Substitutions in a minibinder against a death-on-curing family toxin

The target was a type II toxin-antitoxin system death-on-curing family toxin from unclassified Coraliomargarita.

Target sequence: MDEPLFLRVEDVEKLHTMSLQRFGGSEGLRDRNAFESAVHHPKNIFCYDQGDLFDMAAAYCVHIAQAQAFLDGNKRTGAASAIVFLDANGYPITGDSMRIHEALIAVATGEMDRAGVAALLRELTA

Starting binder sequence: MESELEKEIEEILKRADSYGGKLSVLLVLLAFKIRFEASGKYSKEFLKELIEKVAERFGFSEDEYEEFVKIIFS

Folding the sequences together gives this model.
Amino acid sequence: MDEPLFLRVEDVEKLHTMSLQRFGGSEGLRDRNAFESAVHHPKNIFCYDQGDLFDMAAAYCVHIAQAQAFLDGNKRTGAASAIVFLDANGYPITGDSMRIHEALIAVATGEMDRAGVAALLRELTA
Amino acid sequence: MESELEKEIEEILKRADSYGGKLSVLLVLLAFKIRFEASGKYSKEFLKELIEKVAERFGFSEDEYEEFVKIIFS
């Protein structure tokens, strides 16, 4: 596959800022290294793991949410990043995007893994 | 080129409706900006006009519009 269009760190920071403006929460980035690592993880999947776009989108979701580098808005920022990545690469979400938040809760409780999030994202773009 | 602009506006509005609300417009426009930068297909003036028309149709306040433009062009 051709190289996907990846989000820059600053793109994700802007999504976080807008999430706080919309939904509230405290500003603050407590771990920049964890944040940047999470944002770069999807490119590593492309380069080394032979994953597809949905594996990469799921990595945005899961790794940003789990890094918890921001004081607030980690799950919402992760979900927004996956949506933007898929849309930019030709797969806009057509289903109920609130299911992404439910999936990230399930990941946090150990009930779902990243592959499950990738499967959900495939379903939401069909 | 005007019909091309109108076509892009209609696609953005359609996708923003499926995501819901003004934040959704931002998501779709950021995705479009990412493609725009990669392709080189559209002028910066085309992108600016597209953003203005979408903001007008969604009724953004001046503060919302300024923040929106800052995100898209920074």

All structures and binding outcomes here were computed, and none was measured by experiment.

1. Introducing lysine in place of Arg35 into the binder left its predicted affinity about unchanged. Arginine had touched target Leu5 and Ala88 and held Asp87 through a salt bridge and a hydrogen bond to its backbone. Lysine kept only Leu5, suggesting that those polar links were dispensable. The starting design remained the baseline.

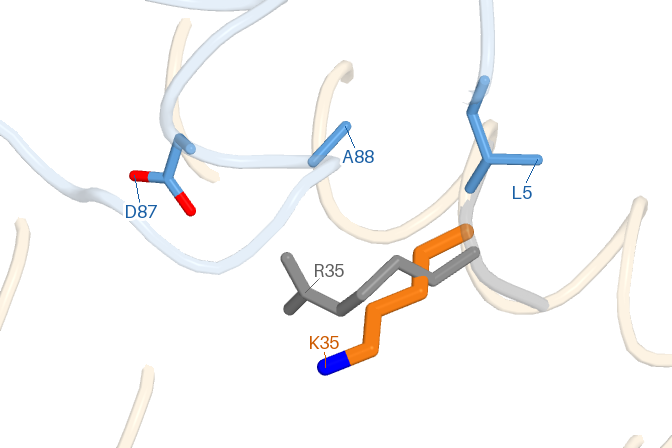
Lysine in place of binder Arg35, with the old side chain gray, the new one orange, and target Leu5, Asp87 and Ala88 blue. The close-ups each come from a single predicted structure, whose polar contacts are dashed; only those that persist from model to model count as bonds in the text.

2. In the mutant with glutamine in place of Leu26 and tyrosine in place of Ala38, the modelled interaction was about as strong, though the binder sat differently. Position 26 left target Met18 to lie against Arg8 and hydrogen-bond to Asp11, while position 38 lost target Leu5. The new polar contacts may have offset the lost packing. Neither substitution was kept.

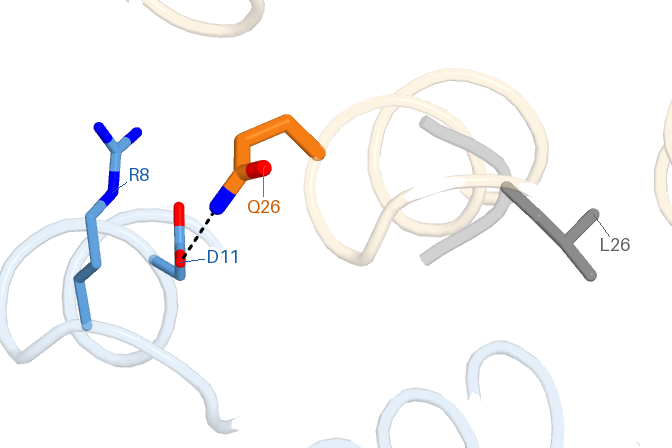
Glutamine in place of binder Leu26 near target Arg8 and Asp11, with the old binder overlaid on the new pose.

3. According to the structural model, phenylalanine in place of Leu26 with arginine in place of Leu27 increased binding. The ring reached target Lys14 and Leu15 as well as Met18, and arginine added target Ala80 to the existing contacts with Ile83 and Val84. Broader packing by either or both probably outweighed binder Tyr19's lost contacts with target Ile83 and Asp87. This mutant became the baseline.

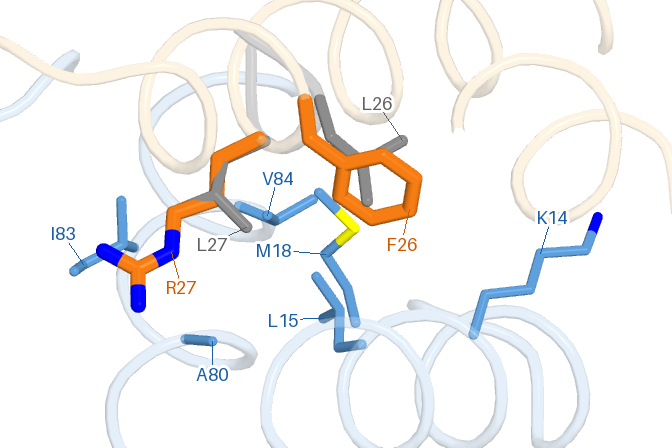
Phenylalanine and arginine in place of binder Leu26 and Leu27, with target Lys14, Leu15, Met18, Ala80, Ile83 and Val84.

4. Against the baseline, asparagine in place of Leu30 with proline in place of Glu37 lost heavily on predicted binding and was discarded. Leu30 had rested on target Leu15 and Val84, and Glu37 had formed a salt bridge with target Arg8. The mutant could not be placed reliably on the target. A polar amide on a hydrophobic patch, a proline disrupting the helix, or both could have been responsible.

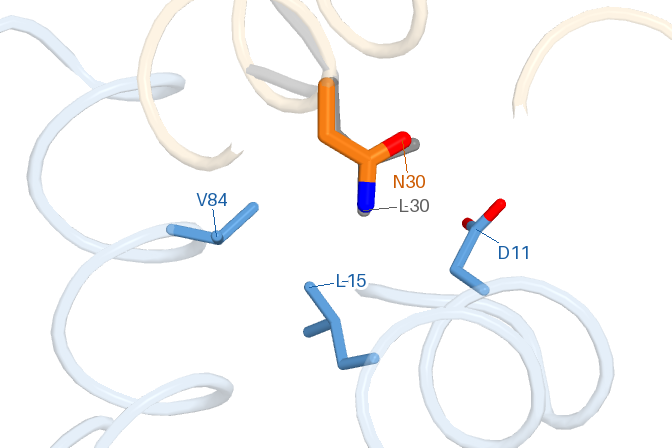
Asparagine in place of binder Leu30, with target Asp11, Leu15 and Val84.

5. Lysine in place of Arg35, now on the newer baseline, kept predicted affinity about the same. The side chain again gave up target Asp87 and Ala88 while retaining Leu5, further evidence that this salt bridge contributed little. Arginine stayed.

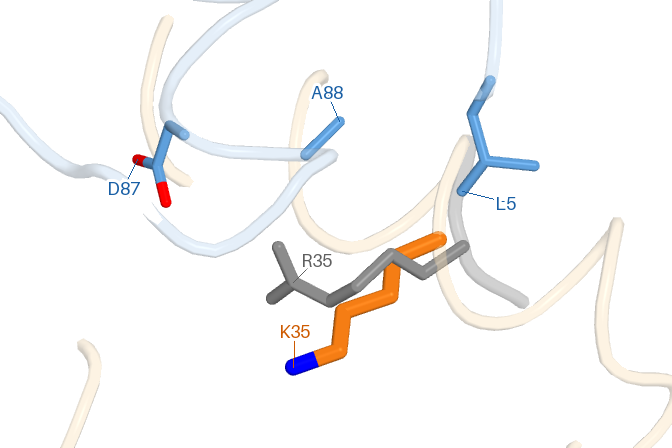
Lysine in place of binder Arg35, with target Leu5, Asp87 and Ala88.

6. The computed effect of phenylalanine in place of Leu23 with glutamine in place of Glu67 was improved target engagement. Leucine had touched Met18 and the target's own Phe23; the ring also reached target Leu15, Ser19, Arg22 and Ala80. Nearby, binder Tyr19 gained contacts with target Arg22 and Phe23. Position 67 hydrogen-bonded to target Gln21 before and after, so the ring seemed the likelier cause, though it was not added alone. Both substitutions were carried forward.

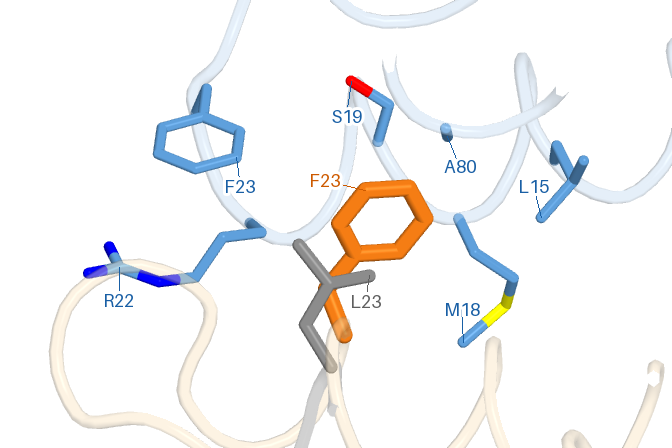
Phenylalanine in place of binder Leu23, with target Leu15, Met18, Ser19, Arg22, Phe23 and Ala80.

7. Introducing histidine in place of the binder's Phe23 decreased predicted affinity. Histidine touched and hydrogen-bonded to target Arg22 but lost the rest of the pocket, including Leu15, Met18 and Ala80. A smaller, more polar ring apparently could not replace the hydrophobic packing, and phenylalanine stayed.

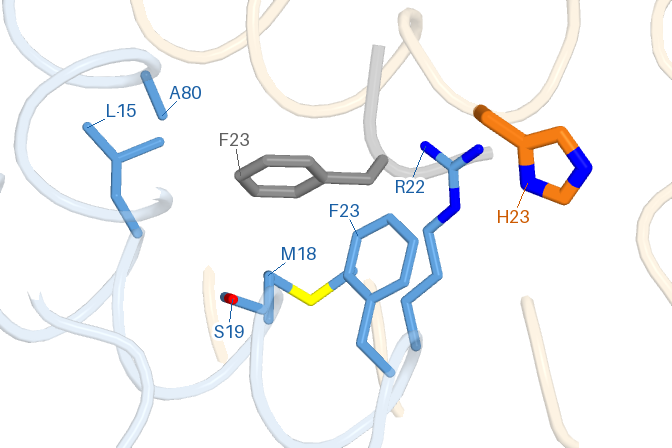
Histidine in place of binder Phe23, with target Leu15, Met18, Ser19, Arg22, Phe23 and Ala80.

8. In the mutant with threonine in place of Ile71, the modelled interaction was strengthened. Either side chain, on the binder's fourth helix, lay against target Lys14 and Met18. The backbone hydrogen bond to Lys14 disappeared, as did the bond from binder Gln67 to target Gln21, so the contacts did not explain the gain. Threonine joined the baseline.

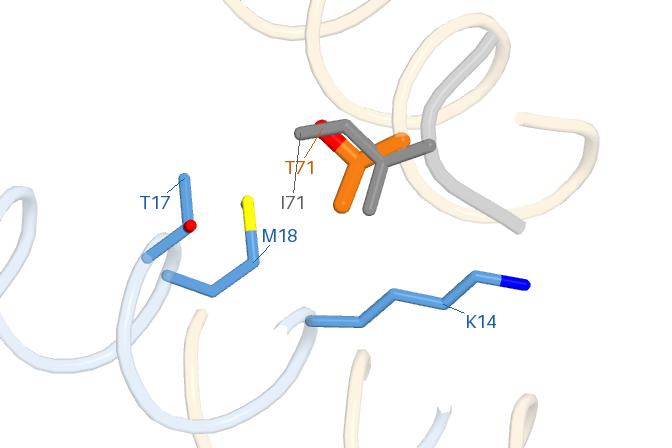
Threonine in place of binder Ile71, with target Lys14, Thr17 and Met18.

9. According to the model, tyrosine in place of Phe26 with phenylalanine in place of Ile34 decreased binding. Tyrosine retained target Leu15 and Met18 but lost Lys14, while position 34 traded target Leu5 for Asp11 and Val84. The added hydroxyl or the bulkier residue at 34 may have fitted poorly, but their effects could not be separated. Neither was kept.

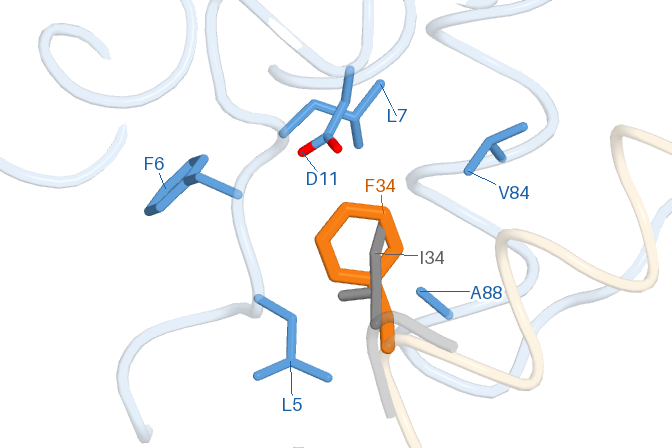
Phenylalanine in place of binder Ile34, with target Leu5, Leu7, Asp11, Val84 and Ala88.

10. Against the baseline, alanine in place of Ser74 roughly tied on predicted binding. This terminal residue hydrogen-bonded to target Lys14 through its backbone, as did alanine, so the serine hydroxyl appeared unimportant. The baseline stood.

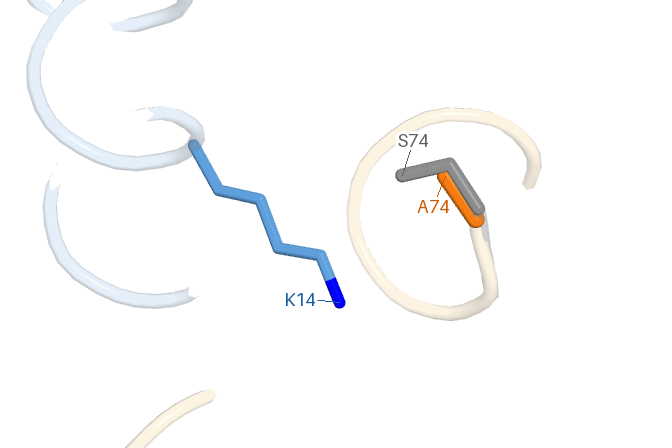
Alanine in place of binder Ser74, with target Lys14.

11. Asparagine in place of Asp17 with leucine in place of Phe26 lowered predicted affinity. Asparagine removed a like charge near target Asp96 but also lost the hydrogen bond to Ser97. Leucine reached only target Met18, giving up Lys14 and Leu15, and binder Tyr19 lost target Arg22, Phe23 and Arg76. A looser loop and thinner packing could each have contributed, and the pair was dropped.

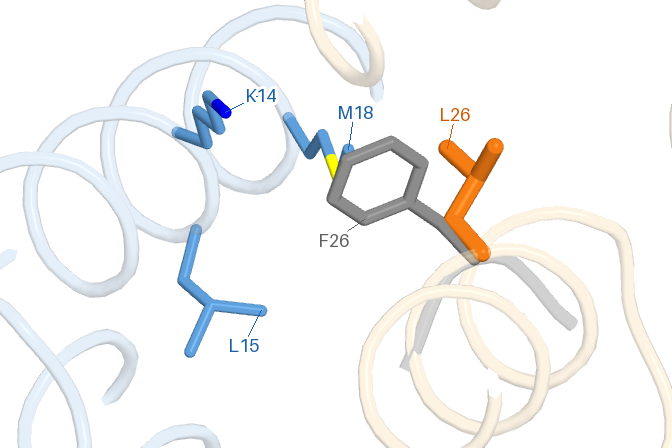
Leucine in place of binder Phe26, with target Lys14, Leu15 and Met18.

12. The computed effect of glutamate in place of Phe26 was greatly reduced engagement. Glutamate kept target Met18 and formed a salt bridge with Arg22, but lost Lys14 and Leu15. The binder's loop also lost hydrogen bonds to target Ser97 and Arg22. Made alone, this substitution suggested that a new charge pair was a poor exchange for the ring's packing. Phenylalanine stayed.

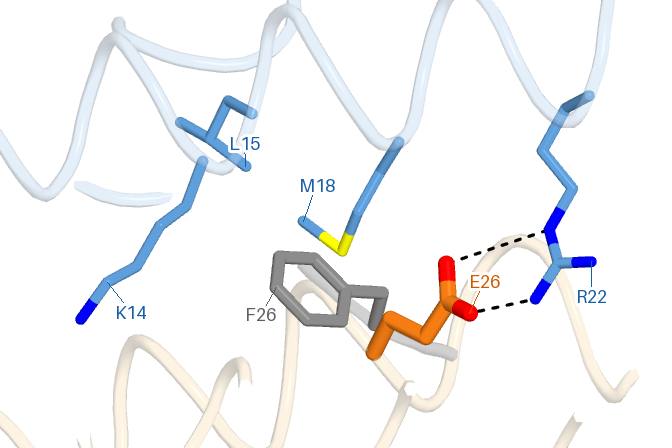
Glutamate in place of binder Phe26, with target Lys14, Leu15, Met18 and Arg22.

13. Introducing histidine in place of binder Phe23, this time with Thr71 present, sharply decreased predicted affinity. Histidine touched only target Arg22, without the hydrogen bond seen in mutant 7, and the loop lost its bonds to target Ser97 and Arg22. The pocket again appeared to need a hydrophobic occupant, and the baseline stood.

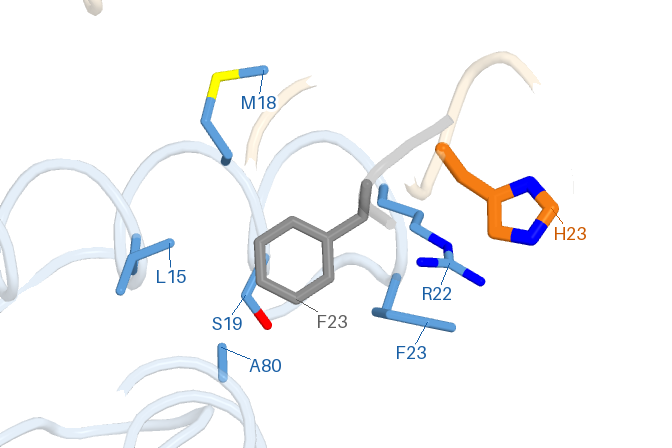
Histidine in place of binder Phe23, beside target Leu15, Met18, Ser19, Arg22, Phe23 and Ala80.

14. In the mutant with serine in place of Ile72, the modelled interaction was weakened. Isoleucine's backbone had hydrogen-bonded to target Lys14, which serine only grazed. Binder Thr71 picked up a backbone bond to that same lysine, so the contacts explained little. Isoleucine may have steadied the end of the helix, and it was retained.

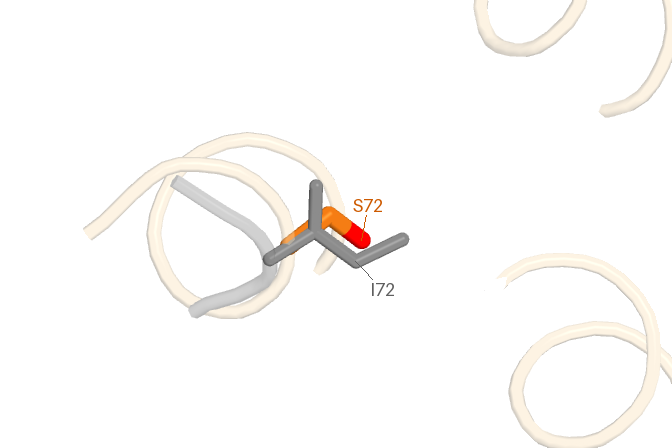
Serine in place of binder Ile72, with no target residue near enough to draw.

15. According to the model, aspartate in place of Gly20 left binding essentially unaffected. This loop position kept its backbone bond to target Arg22 and added packing on target Phe23 and a hydrogen bond to Ser97. Binder Tyr19 meanwhile lost target Phe23 and Arg76, so gains and losses perhaps cancelled. Glycine stayed.

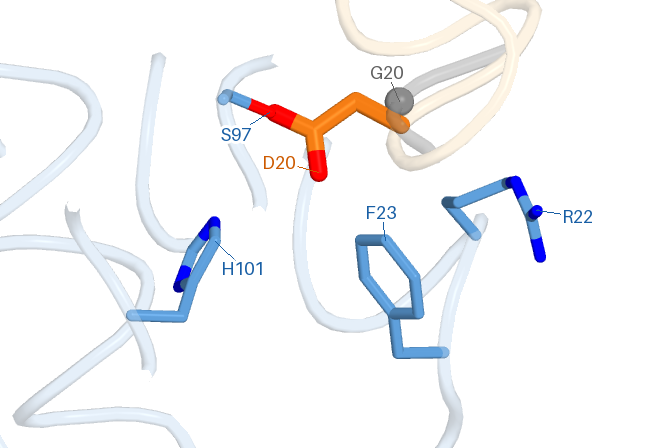
Aspartate in place of binder Gly20, with target Arg22, Phe23, Ser97 and His101.

16. Against the baseline, arginine in place of Phe46 won on predicted binding. Neither residue, on the binder's third helix, made lasting contact with the target. Elsewhere, the backbones of binder Ser18 and Tyr19 gained hydrogen bonds to target Asp96, and binder Ile34 reached target Asp11. The effect was presumably indirect, by a route the contacts did not reveal. This mutant became the baseline.

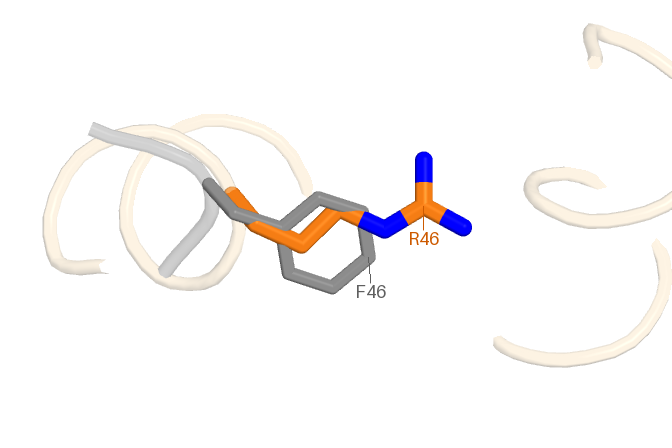
Arginine in place of binder Phe46, with no target residue near enough to draw.

17. Arginine in place of Tyr19 with methionine in place of Phe68 lowered predicted affinity. Tyrosine had nestled against target Phe23, Ser97, Met98 and His101 and hydrogen-bonded to Arg76, with backbone bonds to Arg22 and Asp96. Arginine held none of these, and methionine lost Phe68's contact with target Met18. Either missing ring could have mattered, and neither substitution was kept.

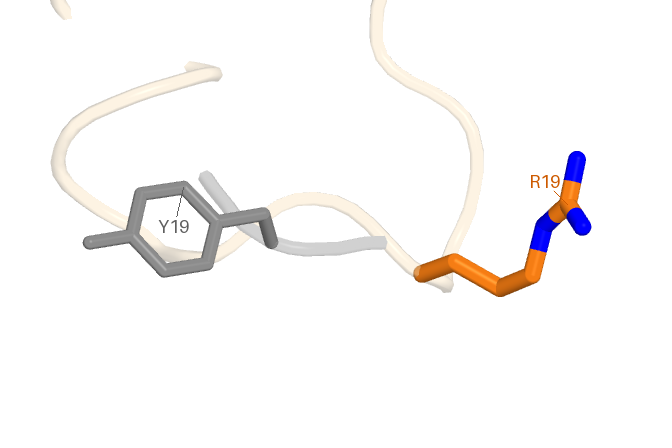
Arginine in place of binder Tyr19, with the old binder overlaid on the new pose and no target residue near enough to draw.

18. The computed effect of glutamate in place of Tyr19 with leucine in place of Phe26 was greatly reduced engagement. Glutamate lost tyrosine's network and merely brushed target Ile93, leucine kept only target Met18, and binder Asp17 lost target Asp96 and Ser97. Removing aromatic packing from loop and helix together probably accounted for the large loss. The pair was discarded.

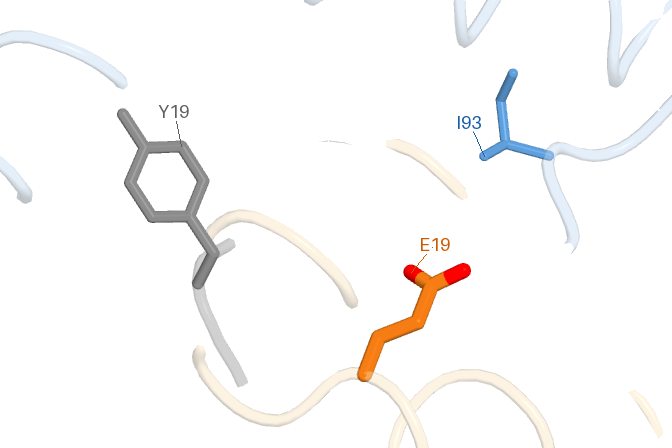
Glutamate in place of binder Tyr19 near target Ile93, with the old binder overlaid on the new pose.

The best design overall was mutant 16, which had a confidently modelled interface and was predicted to bind far better than the start. Its substituted residues were Phe23, Phe26, Arg27, Arg46, Gln67 and Thr71.

Final binder sequence: MESELEKEIEEILKRADSYGGKFSVFRVLLAFKIRFEASGKYSKERLKELIEKVAERFGFSEDEYEQFVKTIFS

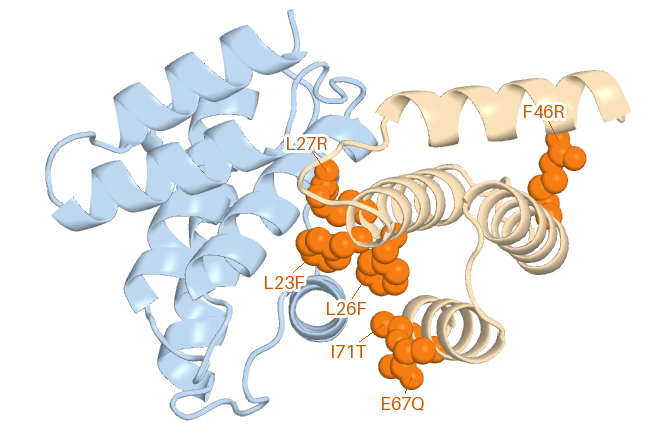
The whole final complex, with the target pale blue, the binder pale orange, and side chains that differ from the start as orange spheres.

The predictions favored a binder whose second helix covered the target's hydrophobic surface around Leu15, Met18, Ala80 and Val84. Phenylalanine at binder positions 23 and 26 did best among the residues tried, alongside aliphatic Leu30 and Ile34. Binder Arg27 lay along target Ala80, Ile83 and Val84, although its own contribution was never isolated. In the binder's loop, the favored designs kept tyrosine at 19, which offered both a ring for packing and hydrogen bonds. They also favored threonine at 71 against target Lys14 and Met18, isoleucine at 72, and arginine at 46 away from the interface, for reasons the contacts left unclear. Binder positions 20, 35 and 74 tolerated the substitutions tried.

The predictions argued most directly against histidine at 23, glutamate at 26 and serine at 72. Charged residues at 19, leucine or tyrosine at 26, asparagine at 30, phenylalanine at 34 and proline at 37 were also suspect, though each lost only as part of a pair. At positions 23 and 26, a new hydrogen bond or salt bridge did not make up for the predicted packing of a phenylalanine ring.